# Editing a minibinder against an Nmd3 N-terminal domain-containing protein

Our target is a bacterial Nmd3 N-terminal domain-containing protein.

Target sequence: MTKQTEGGHAARRDRFVQEGQHDTYKMPGKLKEPTVCKTCGALFHKGRWTWGTKPTGADEIVCPACLRIEDKNPKGFVTLKGTYKDQHRDQVMGLIHNAEAQEKKEYPLARIMTIENRAEGLVVLTTDTHLPRRIGEALKHAHHGELELQYDKDEDFIRVTWIG

Starting minibinder: EEYIKPFAVETKSGKRVQVLVVYEEEEDGDMIEVNARFEAHLITDEGLEPVKVDMRKTRRVLKKDRYKILLEFAKEVVRELFGDQ

Predicted starting complex, target first:
């Protein structure tokens, strides 16, 4: 599902071009509590993001996960190669979505951004670095294959490749 | 060991490009030598369109400047693919 709104385009440039920062999606300073993401409804309370009832008068922001989705700037990738993903497509898609569903319950900012067929394989883009590892481990557990990891030196980004 | 860092770069004309900087580094004291190759996609409302990229870039920088040089590589790649305008 593509999300489009008028007037939102200019803010993205500022997030992409900042010298000296390693994570342009980190929250500045201490976030007031309660704060809610006006896009997804995630609630910042007791020092963490959770799912809960939106309190009256909560501050509103766009959370880091929704910002990455808007900017199409992933923090993680899973690339599935080989024939297994094609021969067992429903199983693989279910496994991927189940991994997100489980992770998202505890960590609202752990999201799949999109799943695309590319020349290199089936590619899952995520807003965090833990969901790719969870998906990769689930694939390796479900079927024999090779699991390879590429990540940023500062561990802010990951690509998990599974060949099955 | 090979590392990867994605960037989303916007040109002055408004094209949005995902650049994956795939790099290795060799350390020498406070310095690193970064050797990079690239993967690129044009970001559209309908999805990511692959863009052929056959480039390598190498720079020797201070370790603290790793992020800065990777970002500069991504910006250079976009300029070479789509121009500065």
């Amino acid at each position: 599902m593509t999300k489009q709104t008028e007037g939102g385009h200019a803010a993205r440039r500022d997030r992409f071009v900042q010298e000296g920062q390693h994570d342009t999606y980190k929250m500045p300073g201490k976030l007031k509590e309660p704060t809610v993401c006006k896009t997804c409804g995630a609630l910042f309370h007791k020092g963490r993001w959770t799912w809960g009832t939106k309190p009256t008068g909560a501050d509103e922001i766009v959370c880091p996960a929704c910002l990455r989705i808007e900017d199409k700037n992933p923090k993680g990738f899973v690339t599935l190669k080989g024939t297994y993903k094609d021969q067992h497509r429903d199983q693989v898609m279910g496994l991927i979505h189940n991994a997100e569903a489980q992770e998202k319950k505890e960590y609202p900012l752990a999201r799949i951004m999109t799943i695309e067929n590319r020349a290199e394989g089936l590619v899952v883009l995520t807003t965090d670095t833990h969901l790719p590892r969870r998906i990769g481990e689930a694939l390796k557990h479900a079927h024999h294959g090779e699991l390879e990891l590429q990540y940023d030196k500062d561990e802010d980004f990951i690509r998990v490749t599974w060949i099955g | 060991e090979e590392y990867i860092k994605p960037f989303a770069v916007e040109t002055k004309s408004g094209k949005r490009v995902q650049v994956l900087v795939v790099y290795e580094e060799e350390e020498d004291g406070d310095m690193i030598e970064v050797n990079a190759r690239f993967e690129a996609h044009l970001i559209t409302d309908e999805g990511l369109e692959p863009v052929k990229v056959d480039m390598r870039k190498t720079r020797r920088v201070l370790k603290k400047d790793r992020y800065k040089i990777l970002l500069e590589f991504a910006k250079e790649v976009v300029r070479e693919l789509f121009g500065d305008q």

Every structure and outcome here is a computed prediction, and none rests on a binding measurement.

## A8E/R66A

We begin with the binder's Ala8, in strand 1 against the target's Phe16, and its helical Arg66, against the target's Lys153. With A8E/R66A, the design ranks far worse and has no reliable pose. A charged glutamate may fit poorly beside an aromatic ring, though either edit could be responsible. The starting design remains the incumbent, our best so far.

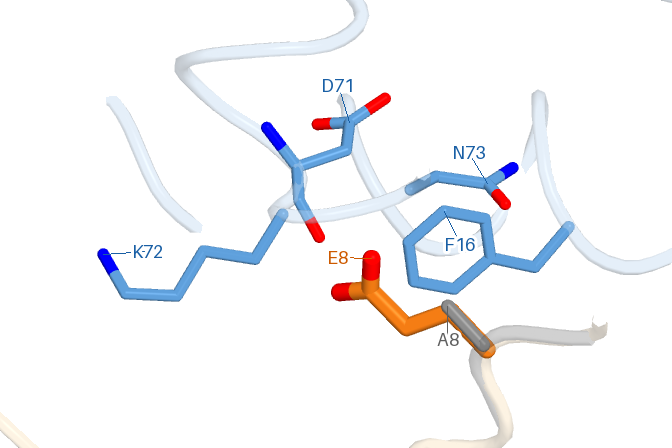
A8E overlaid on the earlier pose, with the old side chain gray, the new one orange, and target Phe16, Asp71, Lys72 and Asn73 blue. In every panel, a dashed line is a polar contact in that particular model; the text follows the consensus of the predictions, so the two can differ.

## K5H/T11I

In the binder's first strand, Lys5 forms a salt bridge with the target's Asp152, while Thr11 grazes its Arg13. This step ranks about level, so the incumbent stays. His5 hydrogen-bonds to Asp152 and rests against the target's His22; Ile11 finds no lasting partner. One polar contact seems to substitute for another.

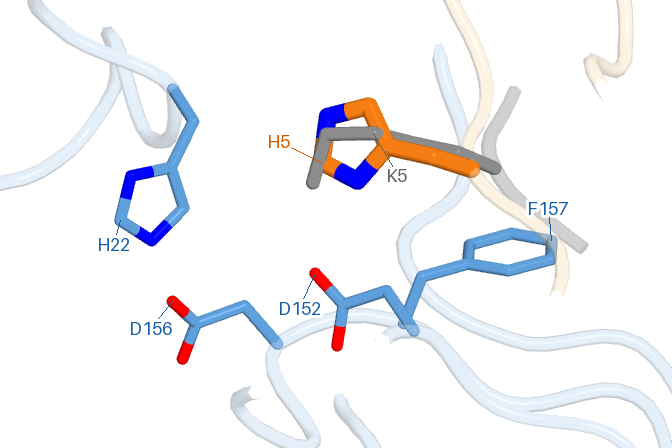
K5H with target His22, Asp152, Asp156 and Phe157.

## P6S/H41Y

The binder's Pro6, in strand 1, lies against the target's Phe157, and His41, in strand 3, against its Arg118. The pair ranks better and becomes the incumbent. Ser6 keeps the Phe157 contact, while Tyr41 holds Arg118 and also reaches the target's Phe77. Added aromatic packing may help, as may removing proline from a strand; we cannot separate them.

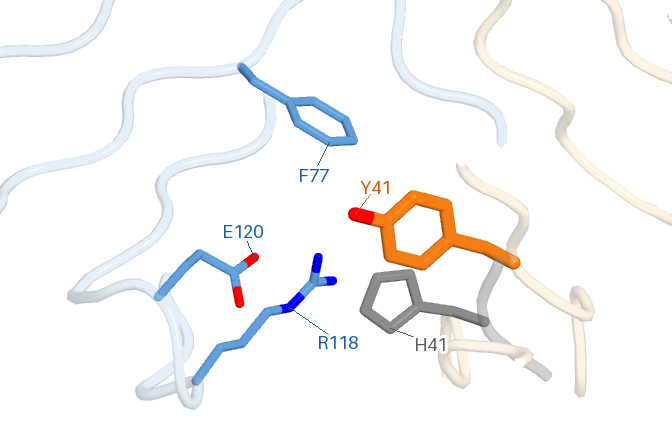
H41Y with target Phe77, Arg118 and Glu120.

## E39L/I43V

Along binder strand 3, Glu39 pairs with the target's Arg159, and Ile43 touches its Phe16 and Lys72. The result ranks far worse, without a dependable pose, and is dropped. Leucine cannot form the salt bridge and valine has less reach, so either loss could matter.

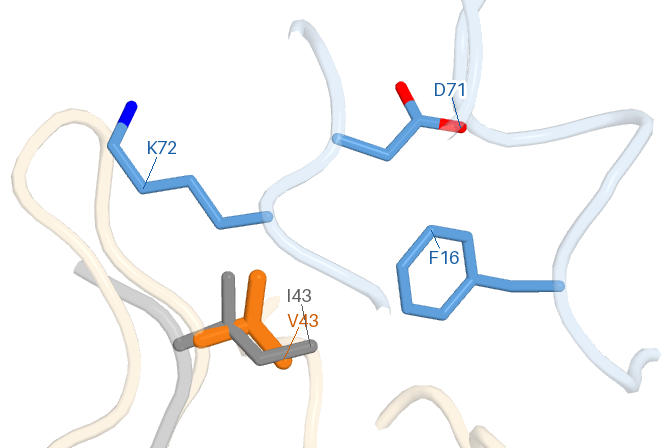
I43V overlaid on the earlier pose, with target Phe16, Asp71 and Lys72.

## Q18N

Now we shorten the binder's Gln18, which sits in strand 2 against the target's Pro74. The ranking hardly moves, and we keep glutamine. Asn18 only brushes the target's Asn73, suggesting that glutamine's contact with Pro74 contributes little.

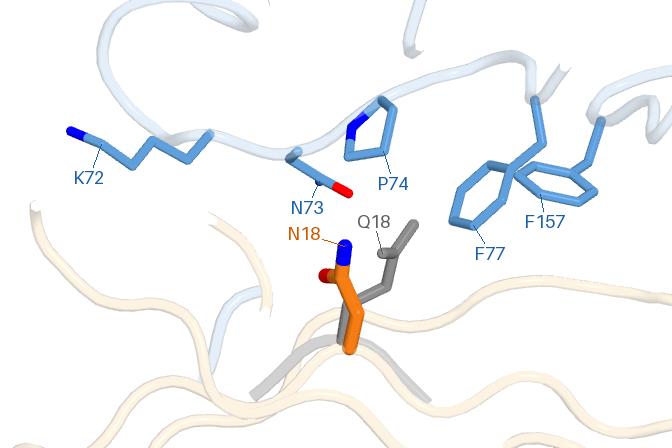
Q18N with target Lys72, Asn73, Pro74, Phe77 and Phe157.

## E39N/Q85A

Here the binder's Glu39, partner of the target's Arg159, changes along with the terminal Gln85, which has no regular contact. This step ranks far worse, no trustworthy pose emerges, and the incumbent stands. Both a hydrophobic and a neutral polar replacement have now accompanied a large drop, which points toward Glu39's charge, although neither came alone.

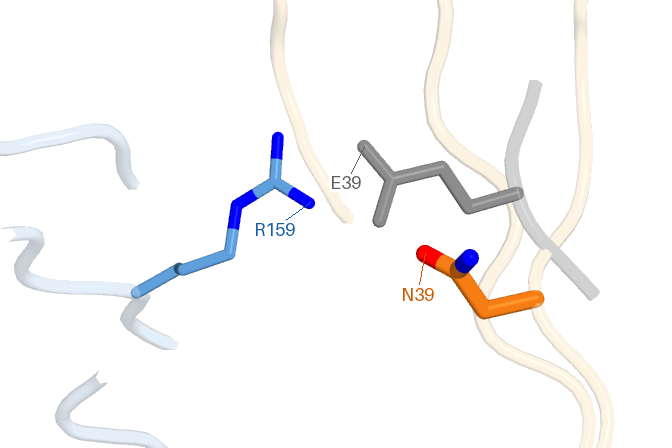
E39N with target Arg159.

## V9I

The binder's Val9, in strand 1, only skims the target's Phe16 and Val17. Isoleucine ranks better, giving us a new incumbent. Ile9 settles against Val17. This edit stands alone, so it earns the credit: one extra carbon probably closes a hydrophobic gap while keeping a branched shape that suits strands.

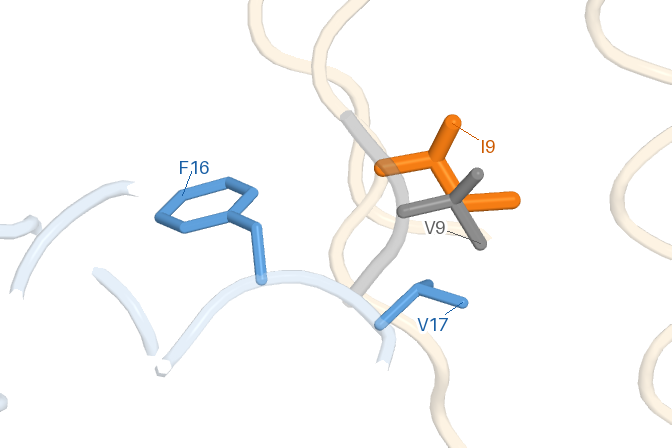
V9I with target Phe16 and Val17.

## I4Y/L48V

The binder's Ile4 nestles among the target's Gln150, Tyr151, Phe157 and Arg159, its backbone hydrogen-bonded to Tyr151 and Asp152. Binder Leu48, in strand 4, touches target Pro74, Phe77 and Leu125. Changing both ranks far worse and leaves the pose uncertain, so we discard it. Tyrosine may crowd the strand pairing, or valine may leave a gap.

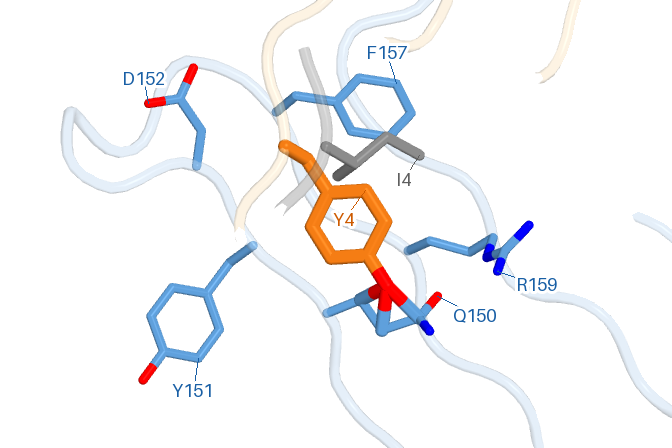
I4Y with target Gln150, Tyr151, Asp152, Phe157 and Arg159.

## E2G/I4H/D45N

This step edits the binder's Ile4 again, plus two loop residues: Glu2, hydrogen-bonded to the target's Gln150, and Asp45, grazing its Lys72. It ranks far worse, with no convincing pose, and is set aside. Both ring replacements at position 4 coincide with a lost pose, suggesting an aliphatic preference, although the other edits cloud that reading.

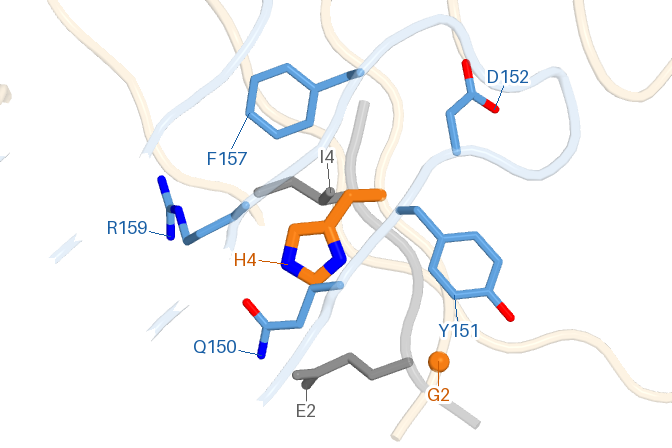
I4H and E2G with target Gln150, Tyr151, Asp152, Phe157 and Arg159.

## E1M/A8T

The binder's Glu1 hydrogen-bonds to the target's Tyr151. Binder Ala8 rests on target Phe16 and pairs its backbone with target Val17. The variant ranks worse and is not kept. Met1 and Thr8 still touch Tyr151 and Phe16, but those hydrogen bonds disappear, as does binder Lys5's salt bridge to target Asp154. Position 8 may have little spare room, or Glu1 may be missed.

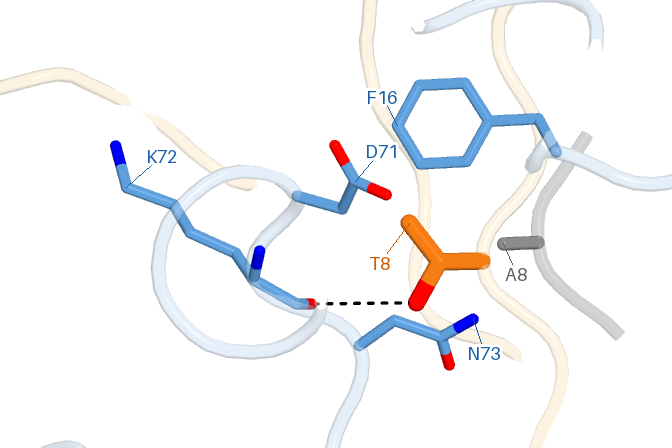
A8T with target Phe16, Asp71, Lys72 and Asn73.

## E1L/Q18W

We return to the binder's Glu1, bonded to the target's Tyr151, and Gln18, against its Pro74. This combination ranks worse, so the incumbent holds. Trp18 spreads across the target's Pro74, Phe77 and Phe157, but Leu1 has no stable contact, and binder Tyr67 loses contacts with target Gln21 and His22. Tryptophan's bulk may disturb the fit, or losing Glu1's hydrogen bond may outweigh the added packing.

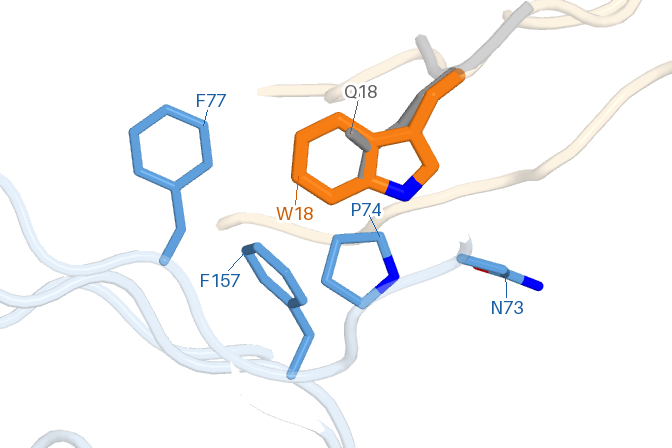
Q18W with target Asn73, Pro74, Phe77 and Phe157.

## E2Y/E10D/R37N

On the binder, Glu2 hydrogen-bonds to the target's Gln150, Glu10 in strand 1 brushes its Arg13 and Phe16, and Arg37 in strand 3 sits near its like-charged Arg159. Together the edits rank worse and are dropped. Asp10 gains a salt bridge to Arg13, and Asn37 removes the charge clash. However, Tyr2 scarcely reaches Gln150, and binder Lys5 loses target Asp154. Those losses may outweigh the gains.

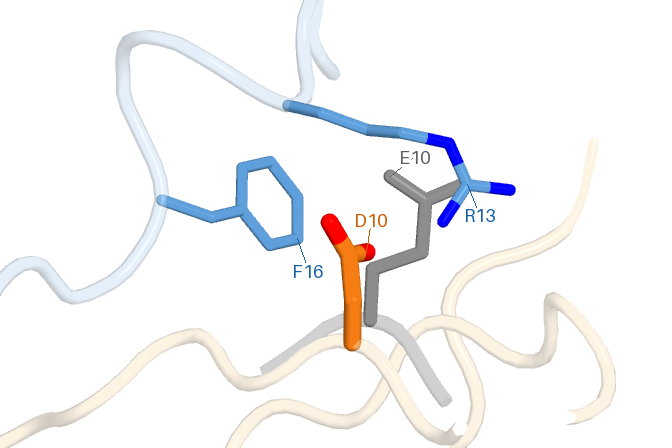
E10D with target Arg13 and Phe16.

## Q18L/L62K/R66A

The binder's Gln18 touches the target's Pro74, Leu62 in strand 5 has no persistent contact, and Arg66 lies against the target's like-charged Lys153. This trio ranks better and takes over as incumbent. Leu18 covers Pro74 and the target's Phe77, while Lys62 and Ala66 stay clear of the target. Hydrophobic packing and reduced repulsion are both plausible reasons. Since R66A is tolerated here, A8E becomes the likelier cause of our first step's drop.

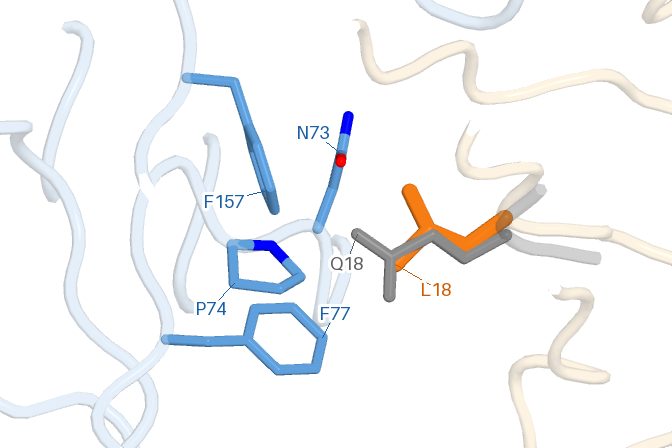
Q18L with target Asn73, Pro74, Phe77 and Phe157.

## E10K

Next we reverse the charge of the binder's Glu10, which now touches the target's Arg13 and hydrogen-bonds to its Gln18. The design ranks about the same, and glutamate stays. Lys10 lies against the target's Phe16 instead, while binder Arg16 trades target Arg12 for the backbone of Asp71. An acid at position 10 appears dispensable.

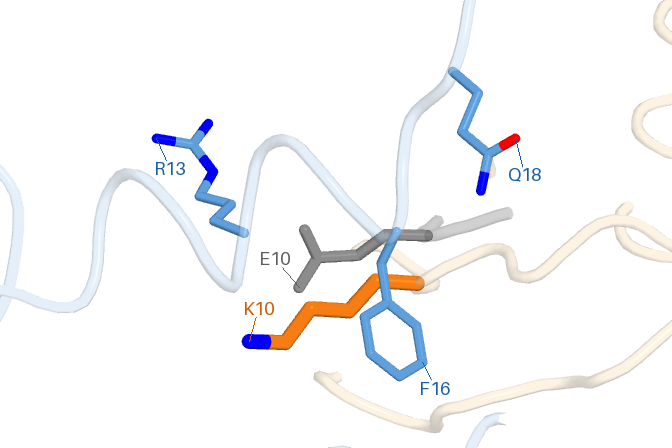
E10K with target Arg13, Phe16 and Gln18.

## I9F

In the current incumbent, the binder's Ile9 only lightly touches the target's Phe16 and Val17. Phenylalanine ranks no better or worse, so we keep isoleucine. Phe9 does press against Val17, but the position seems to gain nothing from bulk beyond isoleucine's.

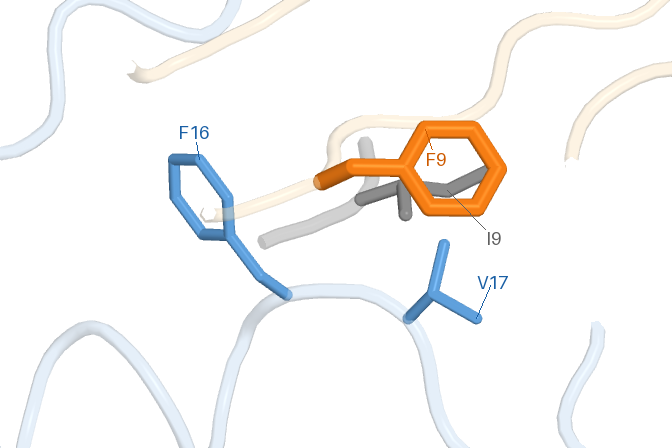
I9F with target Phe16 and Val17.

## E2K/E46K

Two binder loop glutamates become lysines: Glu2, now just grazing the target's Gln150, and Glu46, with no regular partner. The design ranks better, and both edits join the incumbent. Lys2 pairs its backbone with the target's Tyr151, and binder Glu1 gains a backbone hydrogen bond with Gln150; Lys46 remains free. The strand pairing appears to extend, though the changed overall charge could also contribute.

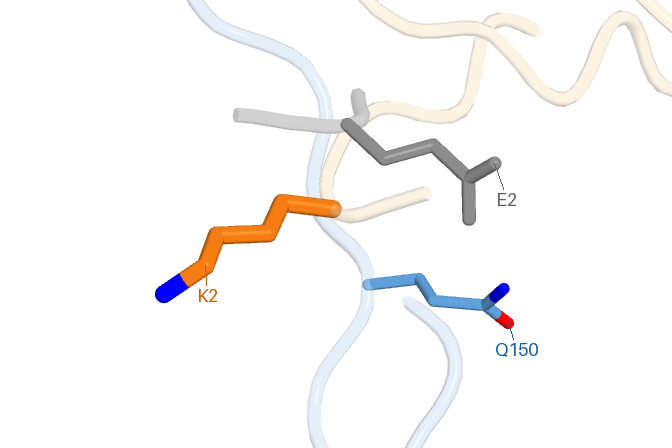
E2K with target Gln150.

## R16E/D45E

The binder's Arg16, in strand 2, lies against the target's Phe16 and like-charged Arg12, while binder Asp45 skims target Lys72. This step ranks far worse and is discarded. Glu16 forms a salt bridge with Arg12 and keeps Phe16, and Glu45 still skims Lys72. Yet the new backbone bonds at binder positions 1 and 2 vanish, along with the bridge from binder Lys5 to target Asp154. The local contacts do not explain this.

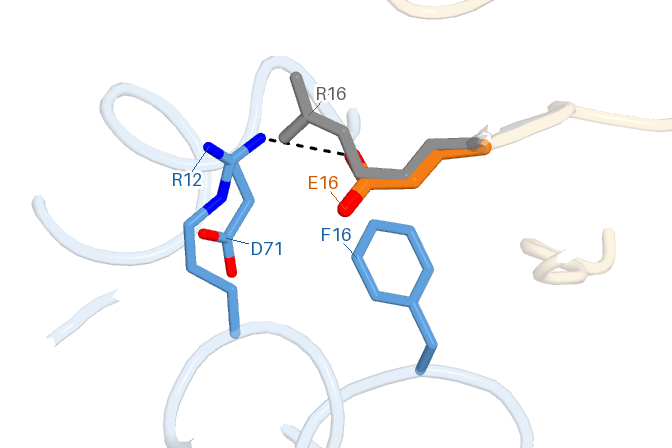
R16E with target Arg12, Phe16 and Asp71.

## R16Q/Q85N

Here a neutral glutamine replaces the binder's Arg16, beside the target's Arg12 and Phe16, and asparagine replaces binder Gln85, which brushes target Glu19. The variant ranks far worse, leaving the incumbent in place. The pose shifts, Gln16 only grazes the target's Ala11, Asn85 loses contact, and the same bonds at binder positions 1, 2 and 5 disappear. Arginine's long side chain may help seat the binder despite its charge, though neither replacement is isolated.

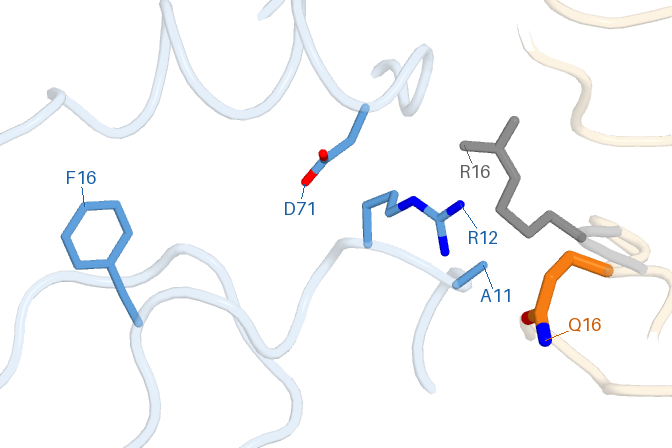
R16Q with target Ala11, Arg12, Phe16 and Asp71.

## What this target wants from a binder

Our overall best carries E2K/P6S/V9I/Q18L/H41Y/E46K/L62K/R66A. It ranks far better than the start, and its interface is predicted with confidence.

Final minibinder: EKYIKSFAIETKSGKRVLVLVVYEEEEDGDMIEVNARFEAYLITDKGLEPVKVDMRKTRRVKKKDAYKILLEFAKEVVRELFGDQ

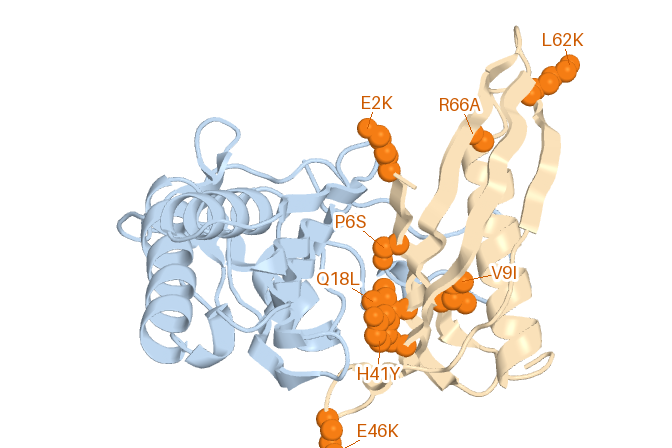
The final complex, with the target pale blue, the binder pale orange, and side chains that differ from the start as orange spheres.

The predictions favor a first strand that pairs its backbone with two stretches of the target: binder positions 2 and 4 with Tyr151 and Asp152, and positions 8 and 10 with Val17 and Glu19. Along the binder's N-terminal stretch, they favor glutamate at 1, lysine at 2, aliphatic isoleucine at 4, a hydrogen-bond donor at 5 for the target's Asp152, small alanine at 8, and a hydrophobe larger than valine at 9.

Across the sheet, they favor the binder's Leu18, Leu20, Tyr41 and Leu48 covering the target's patch of Pro74, Phe77, Leu125 and Phe157, with binder Ile43 against target Phe16 and Lys72. They also favor keeping binder Glu39 opposite the target's Arg159, and binder Arg16 against the target's Arg12 and Phe16.

The edits to avoid, on these predictions, are rings at binder position 4, larger polar residues at 8, hydrophobes at 1, neutral residues at 39, and replacing Arg16 merely to relieve a charge clash. Most of these preferences are inferred from combined edits; V9I is the only gain traced to a single change.